The target, a WGR domain-containing protein from Corallococcus: MSHFLANEALRSVVLYHPKPTEGWRYAVYTRKGGILDGRLLDSTPSTSFDEAQARMEQKLVELFGRPSTLRWEETSPGWWTGEALDGEA

The starting design, a 94-residue minibinder: DEIEKLIKFLIRLLKKNGFDVREIREAAGEKSPEELIAFLARELREKLSKELGIEEPELLISPKKDNIFRIILKAEDGTEYEYDVEADDEEELQ

In silico complex, binder last:
Amino acid sequence: MSHFLANEALRSVVLYHPKPTEGWRYAVYTRKGGILDGRLLDSTPSTSFDEAQARMEQKLVELFGRPSTLRWEETSPGWWTGEALDGEA
Amino acid sequence: DEIEKLIKFLIRLLKKNGFDVREIREAAGEKSPEELIAFLARELREKLSKELGIEEPELLISPKKDNIFRIILKAEDGTEYEYDVEADDEEELQ
């Protein structure tokens, strides 16, 4: 597993259901204006946000090669945004 | 702001590919900037994956230069499709 974004700085993450019949998807934003769009593998329509959040934070470690601290907020029904804290901004 | 540049870029590409402007306008009125980018990027990924015949690629868009975005689609088998695309719709870069 490579650290695909090791040289980038995390800005924020959007974690959401695209449809009621699908699992979770993510959009990872970097401070220089990049975006990585993908699917949370193994998630289902019934996967809770708490579980999706935990999996997303693990994915971020794999992508950046280091832990991230985020503050999450549901910004609209079924759409969550995590803002990076502690210098990840 | 870099988010604003990304939004403009995604909207331009989607409009050139026939995406319904009304859906973009509705999304812009309902979503935060980050949510709007996620919506637009997913729509672009879906169109590109259908055109290339690849299933559920990862889509990376990153700035390469002031007016160039790099788009990478990474298939499950590790194949990468890479494109350099102008950020603005202007002719000055020819």

The site lay mostly on the target's β-strands. The binder's first strand paired with target I35 and D37 through backbone hydrogen bonds, while its third helix lay across V14, Y16, R25, Y29 and W79. Its first helix touched the target near R11, G33 and I35.

Every structure and binding effect described here is a model's prediction, and none is an experimental finding. Each round made one mutation in the parent sequence, the best design up to that point, and was judged against it.

## Round 1: S62M

The predicted effect of S62M, in the binder's first strand, was neutral. Serine had only grazed target G34, whereas methionine rested against both G34 and E8. The extra reach brought no clear benefit, so the parent sequence stayed.

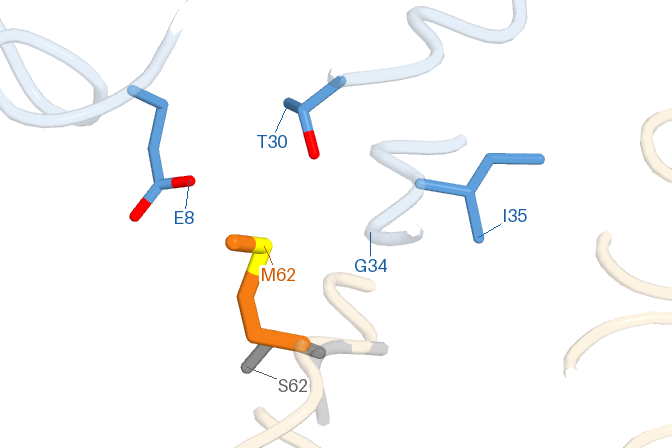
S62M near target E8 and G34, with the old side chain in gray, the new one in orange and target residues in blue. Dashes in these pictures mark polar contacts in a single prediction; a bond that most other predictions lack is treated as absent in the text.

## Round 2: E35I

E35I, in the third helix, was neither favored nor disfavored by the calculation and was not kept. Glutamate had hydrogen-bonded to target T75 and S76 while leaning on W79. Isoleucine retained only the W79 contact, suggesting that a branched hydrophobic side chain could make up for the lost hydrogen bonds.

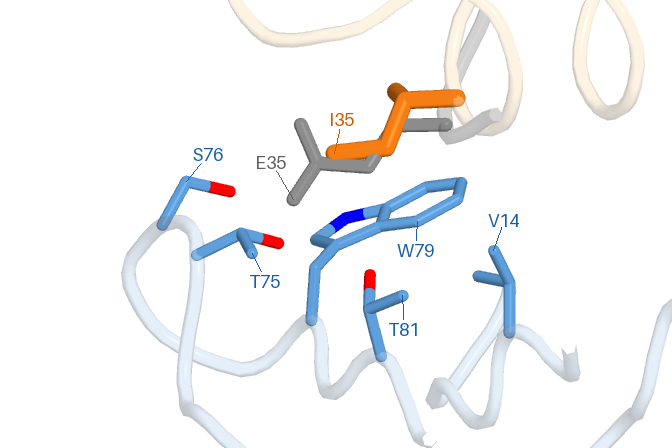
E35I beside target T75, S76 and W79.

## Round 3: A38M

One turn along the helix, A38M left the prediction about level. Alanine had sat against target V14 and Y16, with a backbone hydrogen bond to Y29. Methionine extended to A27 and W79, but that bond disappeared, as did binder K31's contact with W79. Gains and losses may have canceled, and alanine stayed.

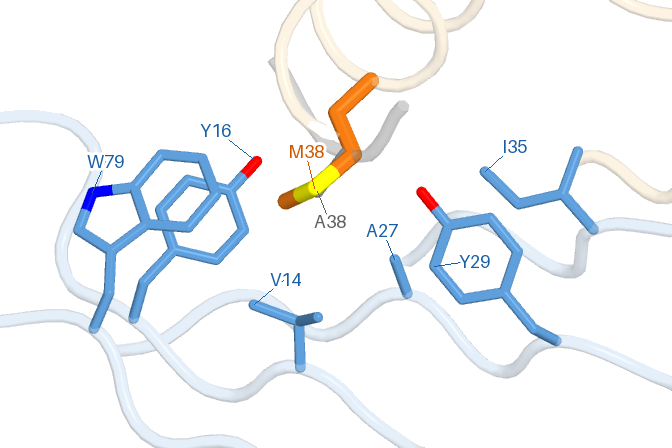
A38M among target V14, Y16, A27 and W79.

## Round 4: E35G

E35G was disfavored by the calculation and dropped. Glycine made no hydrogen bonds to target T75 or S76 and scarcely reached V14 and W79. Lost packing probably contributed, and glycine's flexibility also tends to destabilize helices.

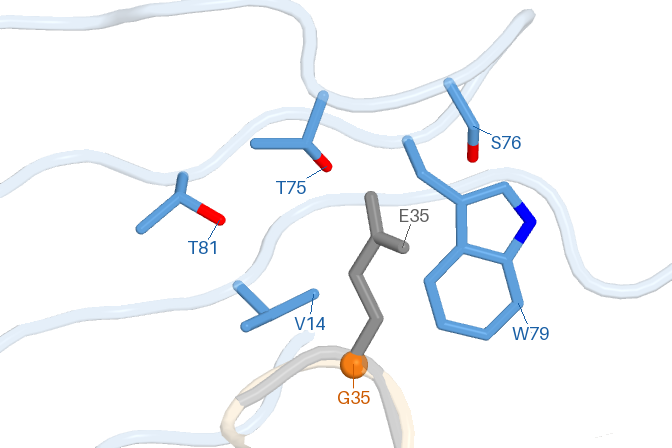
E35G with target V14, T75, S76 and W79.

## Round 5: E35A

For E35A, the predicted effect was negative, so glutamate remained. Alanine still touched target W79 but could not hydrogen-bond to T75 or S76. Because alanine suits helices well, flexibility alone seems unlikely to explain the results here. A methyl group probably covered too little of the surface that isoleucine could fill.

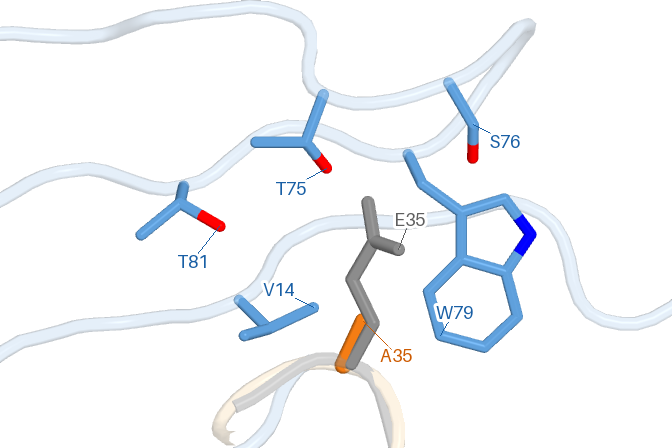
E35A facing target T75, S76 and W79.

## Round 6: L6V

L6V, in the first helix, made little difference to the prediction. Valine preserved leucine's contact with target I35 and also touched G33. Either aliphatic side chain appeared adequate, and the parent sequence kept its leucine.

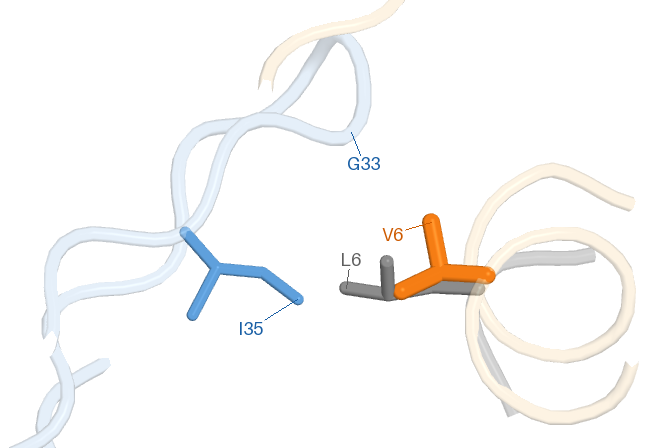
L6V next to target G33 and I35.

## Round 7: E58F

The calculation was indifferent to E58F in the first strand. Glutamate had formed a hydrogen bond with target Y26 and a salt bridge with K59. Phenylalanine exchanged these for packing against M1 and G38, apparently an even trade, and was not carried forward.

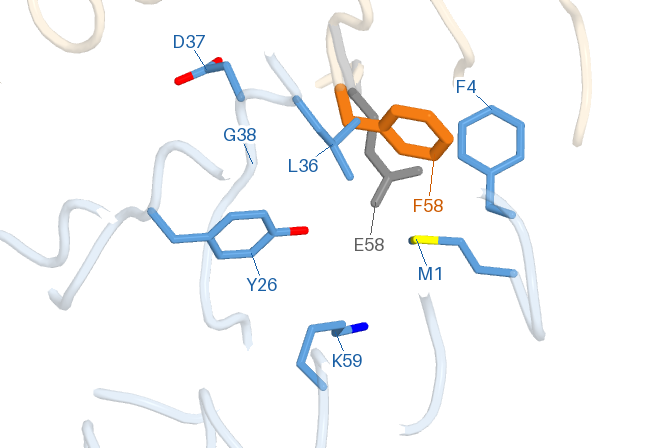
E58F amid target M1, Y26, G38 and K59.

## Round 8: L60D

L60D, also in the first strand, had an essentially neutral predicted effect and was set aside. Aspartate lay against target F4 and L36 just as leucine had, and binder E58 gained contact with L36. A charge beside hydrophobic residues is usually costly, and the contacts do not explain why it was tolerated.

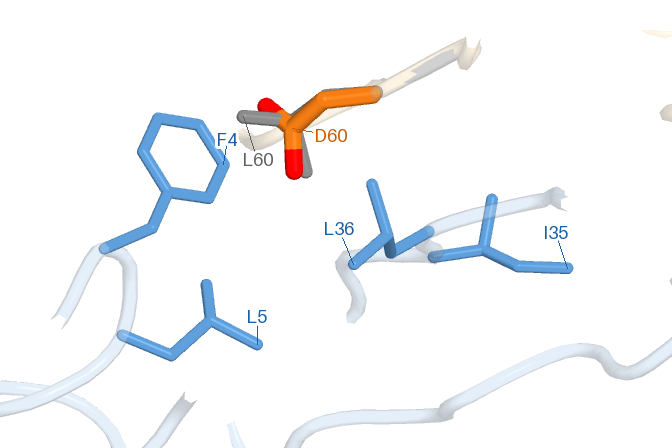
L60D against target F4 and L36.

## Round 9: R42N

R42N, in the third helix, was favored by the calculation and joined the parent sequence. Arginine had stretched over target Y16, P18 and R25, putting one positive side chain against another. The shorter, uncharged asparagine stayed against R25 and hydrogen-bonded to it.

Nearby, binder E46 replaced E56 as R25's salt-bridge partner, while binder A41 and R45 settled against target D37 and G38, respectively. Relief of charge repulsion or crowding plausibly outweighed the lost packing on Y16 and P18.

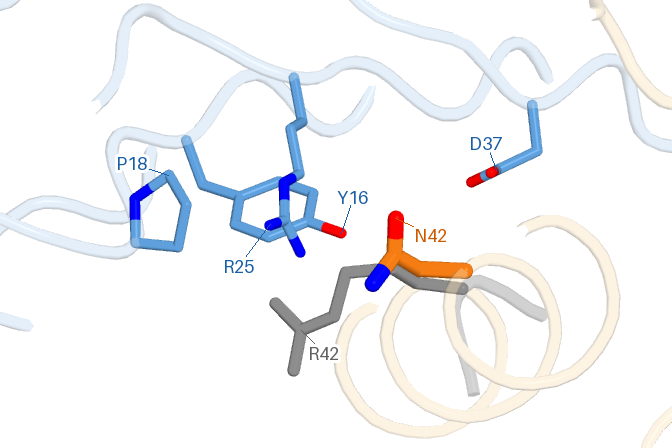
R42N near target Y16, P18 and R25.

## Round 10: I7R

The predicted effect of I7R, in the first helix, was positive, and the parent sequence now carried both R42N and I7R. Neither isoleucine nor arginine touched the target consistently. However, binder I3 regained a contact with target R11 that had vanished in round 9, and both I3 and L6 now met Y29.

Target R25 lost its hydrogen bond to N42 and its salt bridge to E46, but also its unfavorable proximity to binder R45. The mutation may have worked indirectly by changing how the first helix sat, though the contacts do not establish a cause.

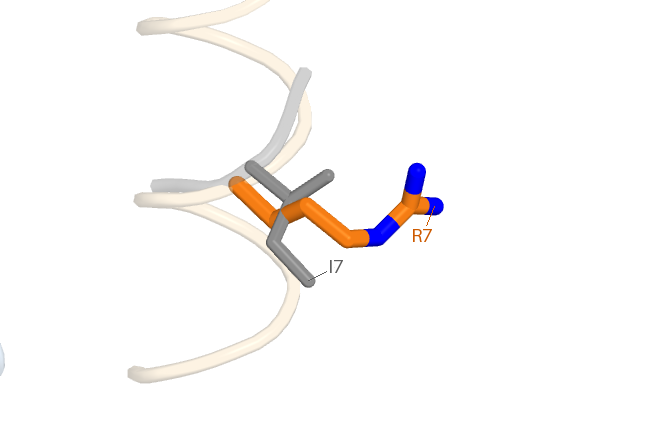
I7R, with no target residue close enough to be drawn.

## Round 11: E35D

With E35D, the prediction hardly moved, and the parent sequence was retained. Glutamate in this background touched target V14 and W79 and hydrogen-bonded to T75. Aspartate gave up V14 but held on to W79 and T75, which seemed to be enough.

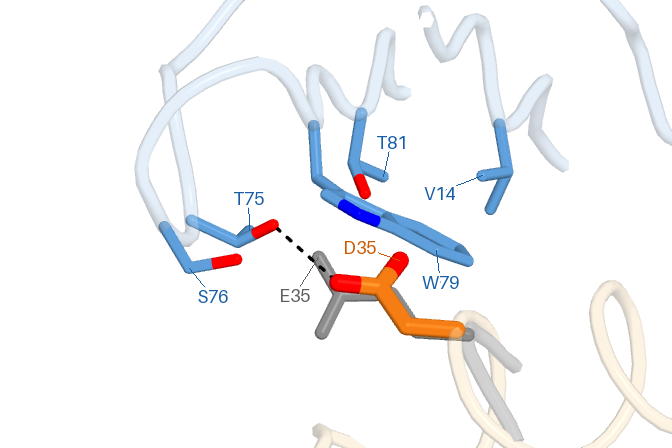
E35D alongside target V14, T75 and W79.

## Round 12: E34P

E34P, in the third helix, came out about even in the calculation and was not adopted. Proline lost glutamate's salt bridge to target R11 but maintained the packing and backbone hydrogen bond with Y29. This suggested that the salt bridge was dispensable.

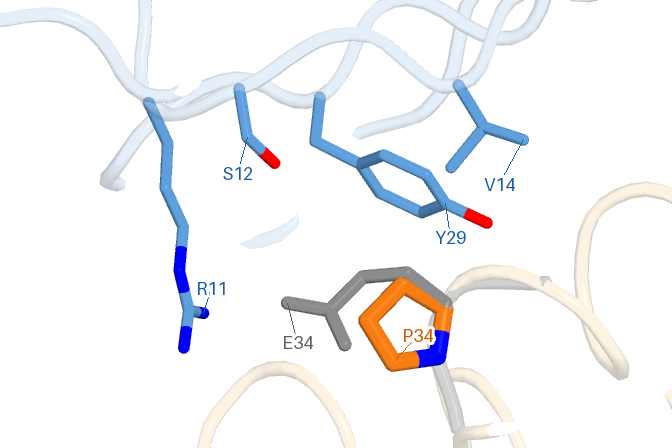
E34P beside target R11 and Y29.

## Round 13: E35R

The calculation disfavored E35R, and it was discarded. Arginine still lay on target W79, but it hydrogen-bonded to S76 instead of T75 and no longer touched V14. Binder K31 also lost W79, and A38 lost its V14 contact and a backbone hydrogen bond to Y16. A long, positive side chain may have unsettled its neighbors in a space that accepted glutamate, aspartate and isoleucine.

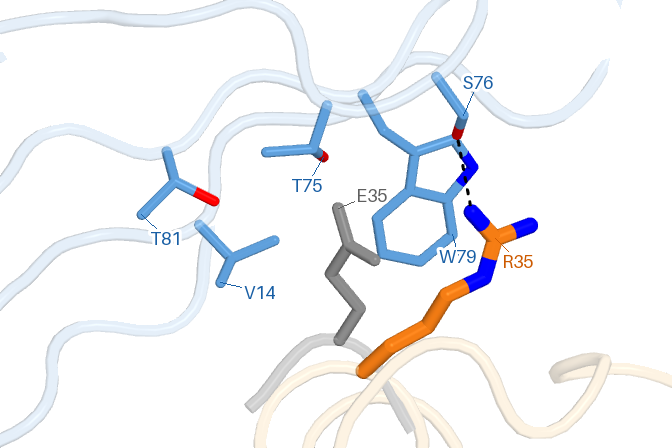
E35R with target V14, T75, S76 and W79.

## Round 14: A38Y

A38Y had a strongly negative predicted effect, so alanine stayed. Tyrosine reached beyond target V14 and Y16 to R25, Y26, A27 and W79, and hydrogen-bonded to the R25 backbone. Yet the position's backbone bond to Y16 was lost, binder K31 and F39 came off W79, and E35 came off V14. Since flexible methionine had been tolerated earlier, the rigid ring probably wedged the helix out of place despite its added contacts.

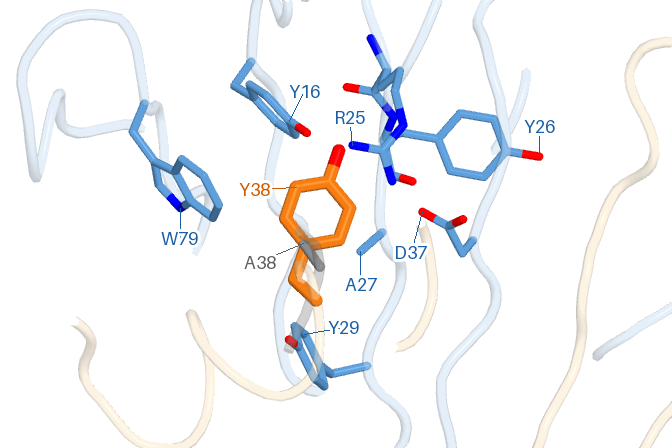
A38Y surrounded by target Y16, R25, Y26, A27 and W79.

## Round 15: N42D

N42D was predicted to do about as well as the parent sequence, which kept asparagine. Where asparagine simply rested on target R25, aspartate formed salt bridges with R25 and R39. It also came close to the negatively charged target D37, and binder E46 took over E56's salt bridge to R39. These changes may have balanced out, consistent with the removal of arginine mattering more than any particular new bond.

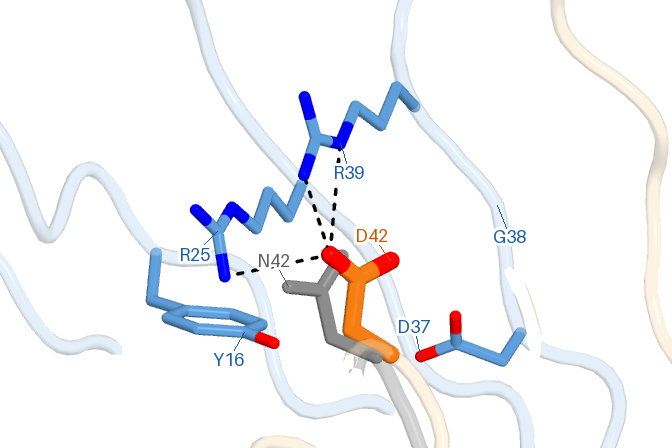
N42D among target R25, D37 and R39.

## Round 16: K31R

For K31R, in the loop before the third helix, the predicted effect was negligible. Arginine lay on target W79 as lysine had and added a hydrogen bond to S76. A bond from a flexible loop side chain may be worth little, and the mutation was not kept.

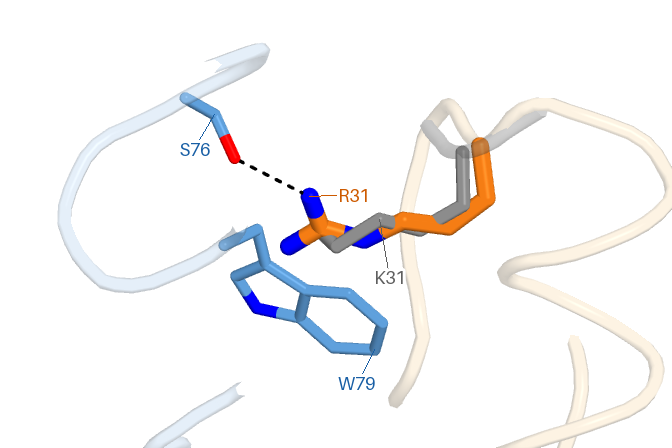
K31R next to target S76 and W79.

## What this target wants

The best design carried R42N and I7R. The calculation strongly favored it over the starting design and gave it a confidently predicted interface.

Its sequence: DEIEKLRKFLIRLLKKNGFDVREIREAAGEKSPEELIAFLANELREKLSKELGIEEPELLISPKKDNIFRIILKAEDGTEYEYDVEADDEEELQ

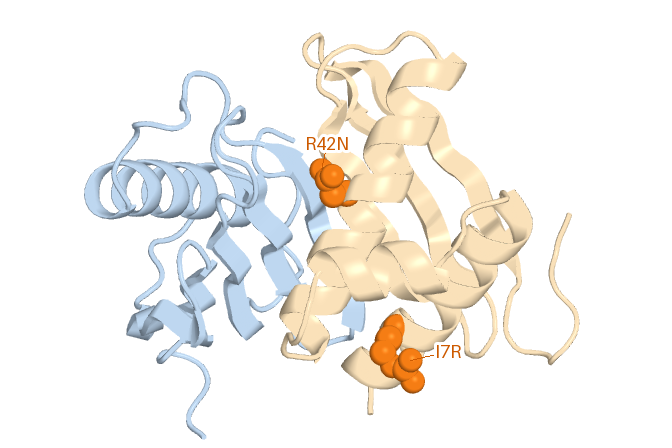
The final complex, with the target in pale blue, the binder in pale orange and the side chains that differ from the start as orange spheres.

The modelled interface rested on a strand and a helix. Binder L59 and I61 paired backbone to backbone with target D37 and I35. In the third helix, E34, I37 and A38 met target Y29, while E35 and F39, along with K31 from the loop, gathered around W79. R45 formed a salt bridge with target D37.

Within that helix, the predictions favor a medium-sized side chain at position 35, either acidic to bond with target T75 or hydrophobic like isoleucine to cover W79. At 38, against target V14 and Y16, alanine is sufficient and methionine is tolerated. At 42, they favor a short polar residue facing target R25, with asparagine and aspartate about equal. In the first helix, they favor arginine over isoleucine at 7, just outside the interface, with I3 and L6 resting on target Y29. Positions 6, 31, 34, 58, 60 and 62 each accepted the one substitution tried without a predicted gain.

The predictions argue against glycine, alanine or arginine at 35, arginine at 42 and, most strongly, tyrosine at 38. They favor a third helix that sits comfortably on the target's strands over one that adds contacts at its neighbors' expense.